Scientist: Which surface does the binder cover? The target is a bacterial DUF6908 domain-containing protein: MMKLYQAFATDLNQLLNSARAVRITVPGYMPLSVEEIGSSGDGYRLVSLCHYGEQNGDLMRDPDIVFLFHNLPDGAAAEPVSFRNDYLGIVQEVYRYDETGRRTHVVPSLKQELKEFARAWLATLREQGFFARTAVREILSP
The starting design is a 78-residue minibinder: MSKKTRRELESLFDLLYGGDDDESKEEFREILRRVSENPEEAIEAFEKLLEAYVKNGEISEEDAEEFLREFKKIVRSQ

Co-folded model of the target and the binder:
Amino acid sequence: MMKLYQAFATDLNQLLNSARAVRITVPGYMPLSVEEIGSSGDGYRLVSLCHYGEQNGDLMRDPDIVFLFHNLPDGAAAEPVSFRNDYLGIVQEVYRYDETGRRTHVVPSLKQELKEFARAWLATLREQGFFARTAVREILSP
Amino acid sequence: MSKKTRRELESLFDLLYGGDDDESKEEFREILRRVSENPEEAIEAFEKLLEAYVKNGEISEEDAEEFLREFKKIVRSQ
């Protein structure tokens, strides 16, 4: 479990490769974006992993998973904290925050589900070639 | 005690479960209180918490060892 969260951080940092936002294209698959999108209500770095489809010229997230980064003695660990699918009209969040940025609620079952989904999805992305040198990379924000 | 140590422990607890049941939350808070006063007792308390999670099937023994190792590094570096 700890190793899995650390592997998420490693994979996301590898895809970013020192950029703050990238788009990665592998022929035959939806474009993949990896983007730093700001901070959580309580100050943790957030990174989005998002496949984009297209519907009538509109970009459709399918899905967008946001990871929250923790810093620990052995290095960074990334926790998936939200899920979005624009085709299904689903938005789910693991944590809720008050106006001062304090966490007021957690959804433990969603936390577990997103961890398992992210593990499988990143493995699939690796098999499909998104981590390979032959993938086409575009830096969106250095 | 330090802001860094507290943040690292909170991160560790978030990664372990982050559940909303009152018993788990109170156990985590008690462990946090002990860290400044008696780090080795805090380690023993956290180990017992992890053993309970393993018995309930919530985490594996290997997972428990990984979390305990990280906890020890945080607590012993203060």

Colleague: The binder's first helix lies across target strands carrying His70 and Glu79. Its fourth helix covers the target's N-terminus and the loop from Leu72 to Asp74. All structures and outcomes here are computed predictions, not assay measurements.

Scientist: Hypothetically, would mutating the binder's serine 11 to glutamine and lysine 73 to glutamine make binding worse or better?

Colleague: Far worse, by prediction. Ser11 in the first helix hydrogen-bonds to target His70, and Lys73 in the fourth forms a salt bridge with target Asp74. Glutamine is longer than one and lacks the other's charge, but the variant has no reliable placement, and neither mutation can be singled out.

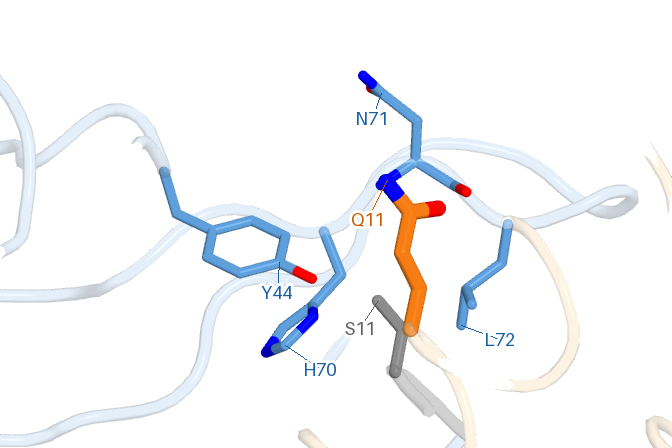
Serine 11 to glutamine near Tyr44, His70, Asn71 and Leu72, with the old side chain gray, the new one orange and target residues blue. The close-ups each come from a single predicted structure, whose polar contacts are dashed; the description keeps to bonds found in a majority of the models.

Scientist: Would aspartate 63 to asparagine tighten or loosen the grip?

Colleague: Loosen it greatly, the prediction says. Asp63, in the fourth helix, rests against target Met1 and hydrogen-bonds to its backbone. With asparagine, no convincing complex emerges. The shapes are similar, so the negative charge probably matters, perhaps by complementing the target's positive amino terminus.

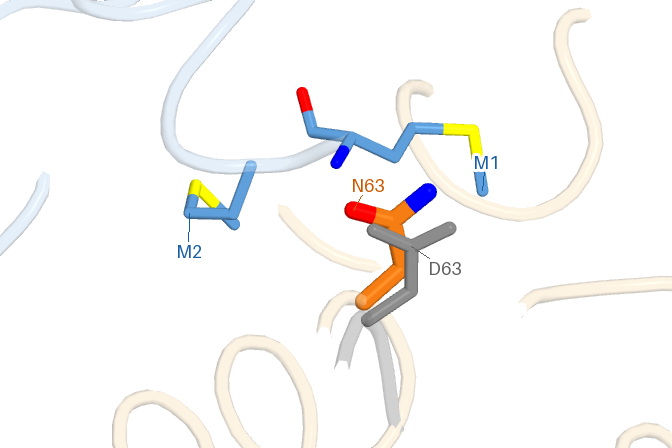
Aspartate 63 to asparagine, overlaid on the earlier pose beside target Met1 and Met2.

Scientist: Is the effect of glycine 19 to glutamate on affinity positive, negative, or null?

Colleague: Null, as computed. This binder loop position only grazes target Val106 and Pro108, and glutamate just brushes Pro108. Elsewhere, binder Glu70 loses several contacts with the target's Leu72 to Asp74 loop, at no evident cost.

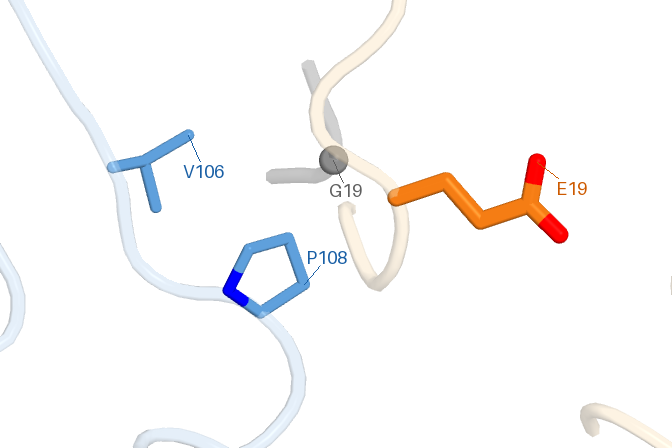
Glycine 19 to glutamate near target Val106 and Pro108.

Scientist: Is tyrosine 17 to aspartate deleterious to binding?

Colleague: No, it is predicted to be neutral. In the same binder loop, Tyr17 lies against target Pro108, whereas aspartate only skims target Lys111. The aromatic contact seems dispensable. The starting design remains the best so far.

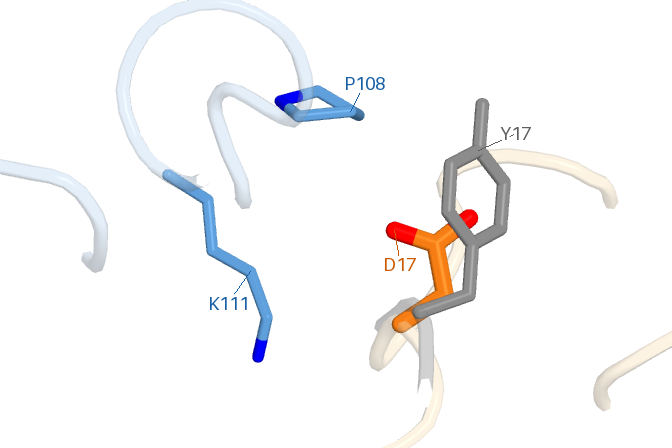
Tyrosine 17 to aspartate near target Pro108 and Lys111.

Scientist: Would lysine 73 to tyrosine make the binder worse or better?

Colleague: Neither, in the model. Tyrosine keeps lysine's contact with target Pro73 but gives up the salt bridge to Asp74, and binder Glu70 again sheds contacts. The bridge appears optional, at least with a ring there to cover the proline.

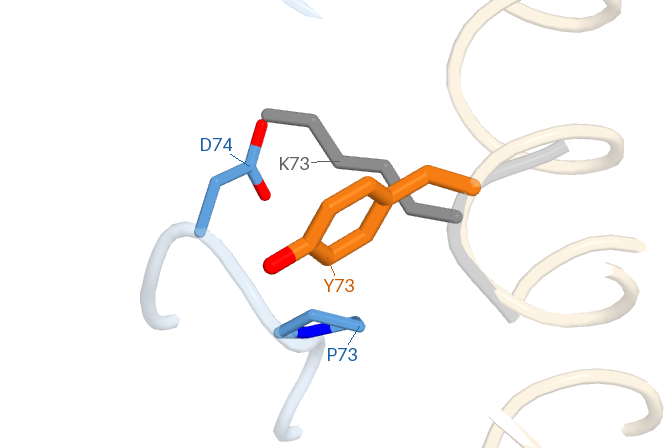
Lysine 73 to tyrosine beside target Pro73 and Asp74.

Scientist: Would aspartate 14 to serine tighten or loosen the grip?

Colleague: It is expected to tighten it. Asp14, in the first helix, forms a salt bridge with target Arg103 but sits close to the negative Glu79. Serine hydrogen-bonds to both, and to target Tyr95, while keeping the backbone bond to Lys111. A small, neutral hydroxyl probably relieves the repulsion and suits these mixed charges. This becomes the best design so far.

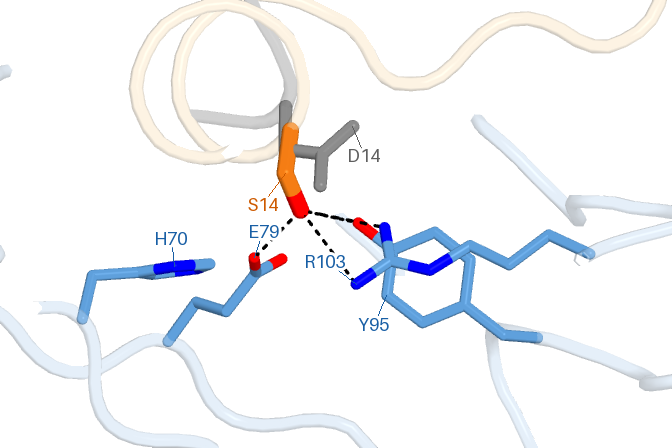
Aspartate 14 to serine among target His70, Glu79, Tyr95 and Arg103.

Scientist: With Ser14 in place, what effect do glutamate 66 to tyrosine and isoleucine 74 to leucine have on affinity?

Colleague: A strongly negative one, by prediction. In the fourth helix, Glu66 bonds to the backbone of target Met2 and Lys3 and pairs with the lysine's charge, while Ile74 touches target Pro73. The variant has no dependable binding position. Tyrosine may crowd the N-terminus, but leucine could also be responsible.

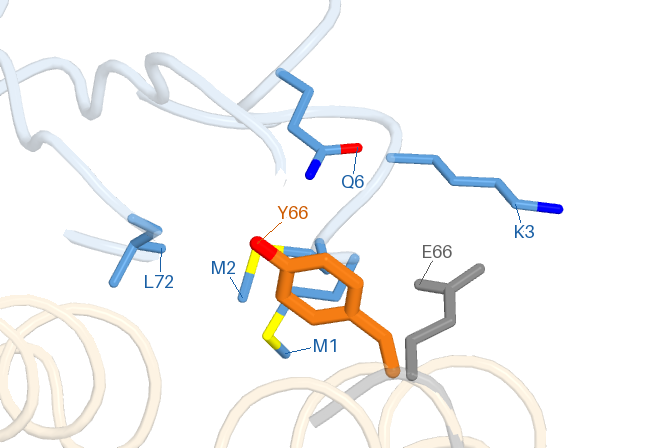
Glutamate 66 to tyrosine, overlaid on the earlier pose near target Met1, Met2, Lys3, Gln6 and Leu72.

Scientist: Are glutamate 10 to isoleucine and leucine 12 to glutamate deleterious?

Colleague: Yes, severely so in the prediction. Both sit in the first helix, Glu10 grazing target Tyr44 and Leu12 grazing target Met2 and Leu72. The variant cannot be placed with confidence. A charge in those greasy surroundings may be costly, though this round cannot separate the two mutations.

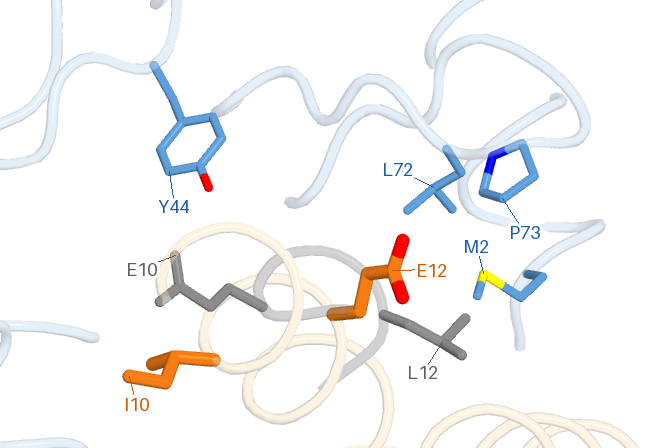
Leucine 12 to glutamate and glutamate 10 to isoleucine near target Met2, Tyr44, Leu72 and Pro73.

Scientist: Would lysine 25 to asparagine with glutamate 70 to aspartate be worse or better?

Colleague: Worse, as modelled. Position 25, in the second helix, makes no lasting target contact either way. Glu70 lies against target Met2 and the Leu72 to Asp74 loop; the shorter aspartate loses those contacts yet stays near Asp74's like charge. Binder Tyr17 also leaves Pro108. Either mutation could account for the decline.

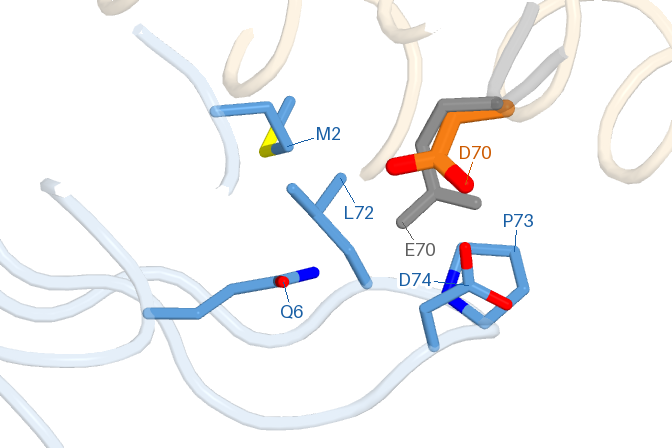
Glutamate 70 to aspartate near target Met2, Gln6, Leu72, Pro73 and Asp74.

Scientist: Would glutamate 8 to proline and glutamate 66 to proline tighten or loosen the grip?

Colleague: Neither, likely, going by the prediction. Binder Pro8 loses glutamate's contact with target Pro73. Pro66 still touches target Met2 but gives up the hydrogen bonds and salt bridge, while binder Leu12 gains contact with Leu72. Proline usually disturbs helices, so the tolerance is surprising. It suggests that losing Glu66's bonds does not by itself explain the tyrosine round.

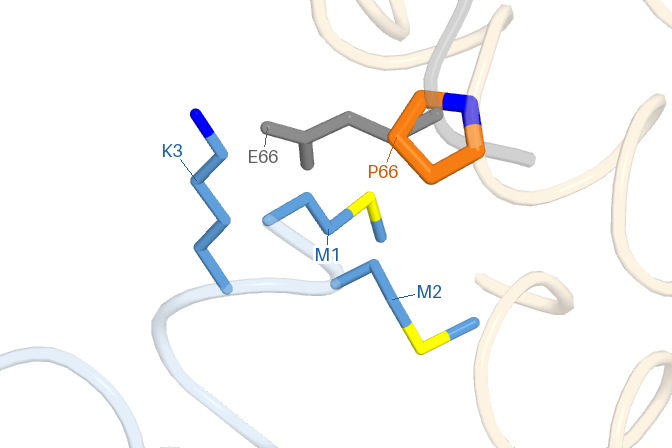
Glutamate 66 to proline beside target Met1, Met2 and Lys3.

Scientist: Is the effect of tyrosine 17 to aspartate with serine 24 to lysine positive, negative, or null?

Colleague: Positive, as computed. Asp17 trades tyrosine's contact with target Pro108 for a backbone hydrogen bond to Lys111. Binder Asp20 moves from Val106 to Pro108, and Ser11 gains a bond to target Tyr44, though a couple of other contacts lapse. Position 24, in the second helix, has no persistent target contact before or after. Asp17 alone was neutral in the starting design, so the gain may depend on Lys24 or Ser14. Both mutations join the best design so far.

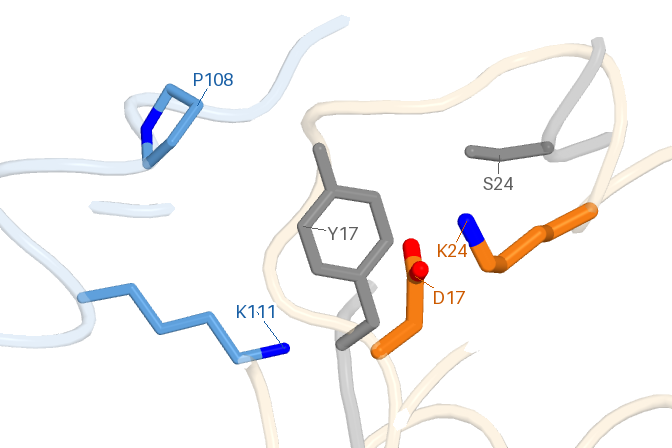
Tyrosine 17 to aspartate and serine 24 to lysine, with target Pro108 and Lys111.

Scientist: Are glutamate 8 to lysine and aspartate 20 to tyrosine deleterious?

Colleague: Yes, the predicted loss is large. Lys8 settles against target Pro73, which glutamate now only brushes, and Tyr20 leaves Pro108 for target Arg103, Thr104 and Val106. The binder shifts, pulling its Arg7 and Ser11 off target Gly43 and Tyr44. The new contacts seem to come at the expense of a better seating.

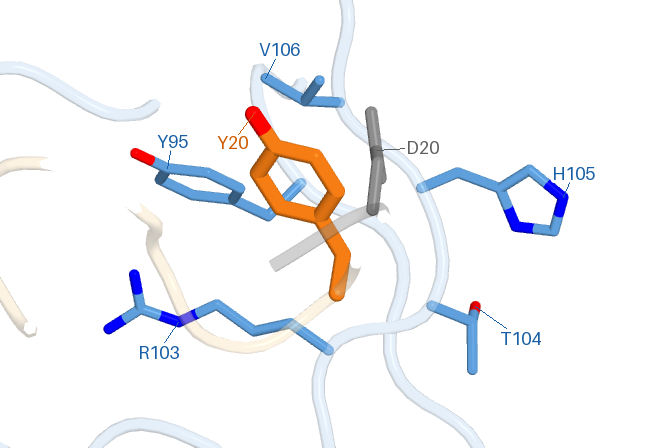
Aspartate 20 to tyrosine near target Tyr95, Arg103, Thr104, His105 and Val106, with the old binder overlaid on the new pose.

Scientist: Would serine 14 to glutamate with isoleucine 59 to phenylalanine be worse or better?

Colleague: Far worse, by prediction. Glu14 forms a salt bridge with target Arg103 but loses serine's bonds to Glu79 and Tyr95 and approaches the negative Asp42. In a binder loop, Phe59 touches target Met1 as isoleucine does. The aspartate result makes the acid at 14 a plausible cause, though phenylalanine may contribute.

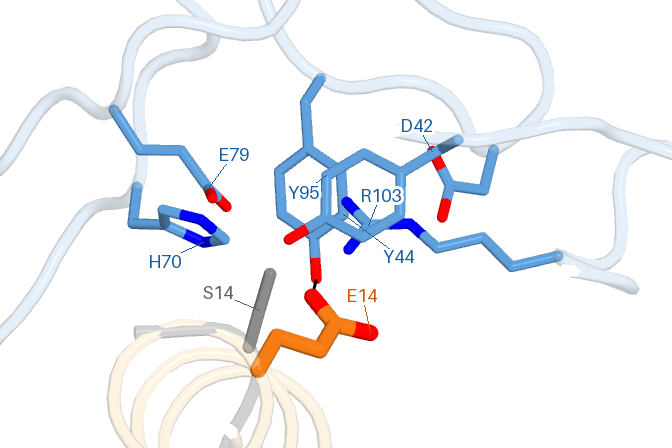
Serine 14 to glutamate among target Asp42, Tyr44, His70, Glu79, Tyr95 and Arg103.

Scientist: Would arginine 7 to tryptophan and glycine 18 to glutamine tighten or loosen the grip?

Colleague: Loosen it, in the model. Arg7, in the first helix, lies on target Tyr44 and hydrogen-bonds to the backbone of Gly43. Tryptophan touches both without that bond. Gln18, like the loop glycine it replaces, only skims the target, and binder Ser14 loses its bond to Tyr95. Either mutation may be at work.

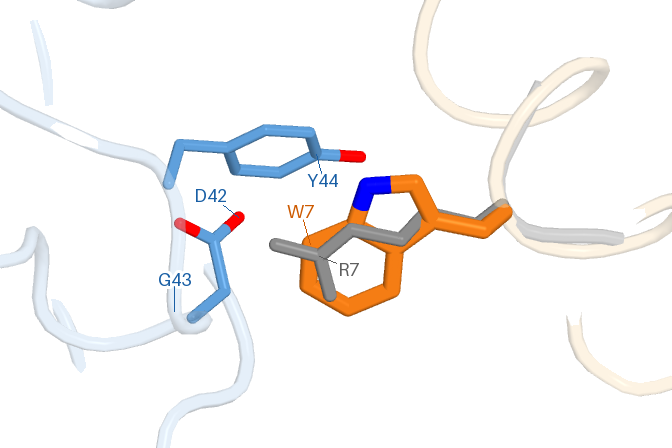
Arginine 7 to tryptophan beside target Asp42, Gly43 and Tyr44.

Scientist: What effect do arginine 7 to histidine and isoleucine 74 to methionine have on affinity?

Colleague: A negative one, as computed. His7 touches target Tyr44 and makes a backbone hydrogen bond with it, but loses Gly43. Met74 keeps the contact with target Pro73, while binder Glu66 loses its bond to Met2. Both replacements for Arg7 drop the Gly43 bond, hinting that arginine's reach helps, though neither appears alone.

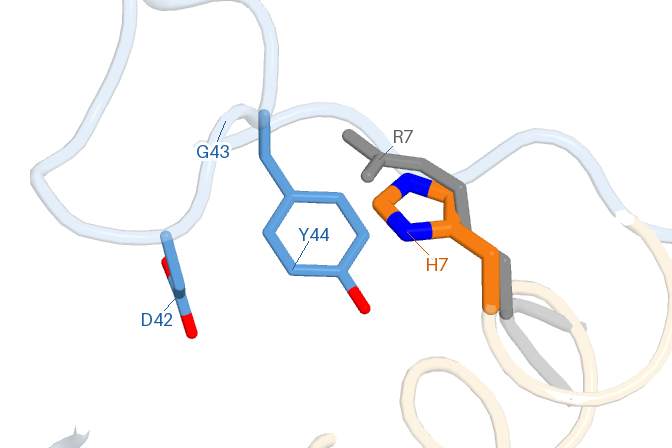
Arginine 7 to histidine beside target Asp42, Gly43 and Tyr44.

Scientist: Is lysine 25 to proline deleterious?

Colleague: Yes, it is predicted to be. Neither residue holds a contact with the target, so the interface offers no explanation. Proline may distort the second helix, or the lysine itself may help, which would also fit the asparagine round.

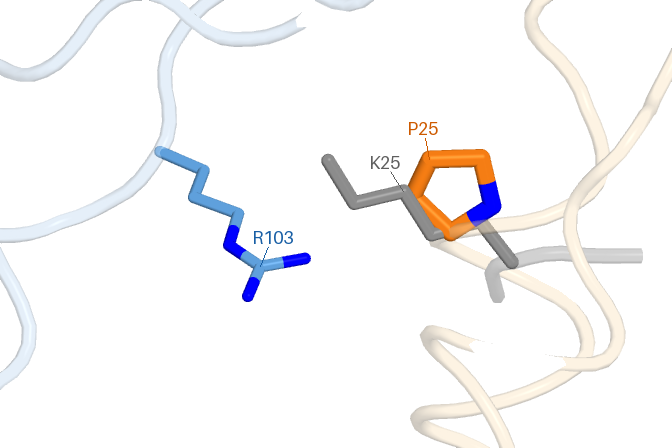
Lysine 25 to proline, with target Arg103.

Scientist: Would aspartate 63 to lysine with lysine 73 to glutamine be worse or better?

Colleague: Far worse, as modelled. Lys63 touches target Met1 without the hydrogen bond, and Gln73 keeps target Pro73 without the Asp74 salt bridge. The binder shifts, and its Leu15 loses contact with Met2 and a bond to Tyr5. Charge reversal at 63 fits the asparagine result, although Gln73 also figures in the first round's loss.

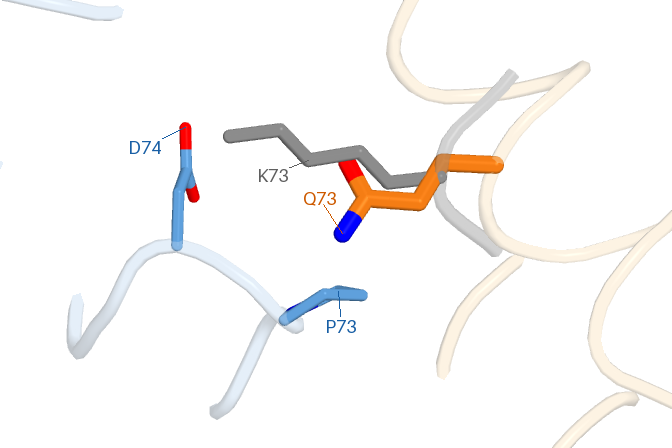
Lysine 73 to glutamine beside target Pro73 and Asp74.

Scientist: Which design is best overall, and what does this target want?

Colleague: The one carrying aspartate 14 to serine, tyrosine 17 to aspartate and serine 24 to lysine, with a confidently modelled interface and predicted binding far better than the start: MSKKTRRELESLFSLLDGGDDDEKKEEFREILRRVSENPEEAIEAFEKLLEAYVKNGEISEEDAEEFLREFKKIVRSQ

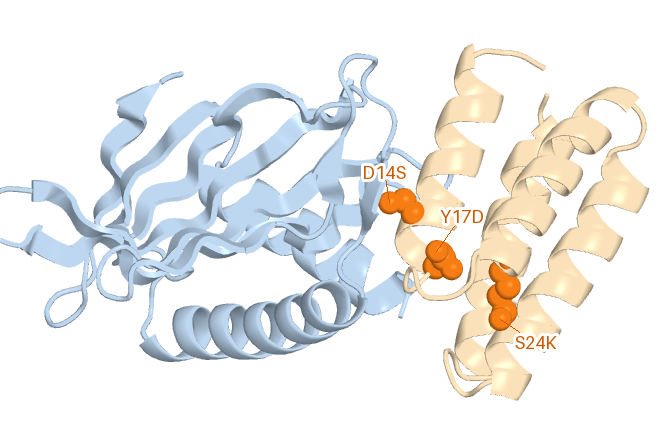
The final complex, target pale blue and binder pale orange, with side chains that differ from the start as orange spheres.

Colleague: The predictions most clearly favor an acid at binder position 63, against target Met1, and a small neutral hydroxyl at 14, among target Glu79, Tyr95 and Arg103. More tentatively, they favor Arg7 and Ser11 along the target's strands, and Asp17 together with Lys24. The binder's hydrophobic Leu15, Ile59, Phe67 and Ile74 cover target Met1, Met2, Tyr5 and Pro73, though their individual worth is untested. The salt bridges from binder positions 66 and 73 look negotiable.

The predictions argue against removing the charge at 63, an acid at 14, or proline at 25. On the evidence of paired mutations only, they also discourage a charge at 12, bulky rings at 20 or 66, a shorter acid at 70 and glutamine at 73.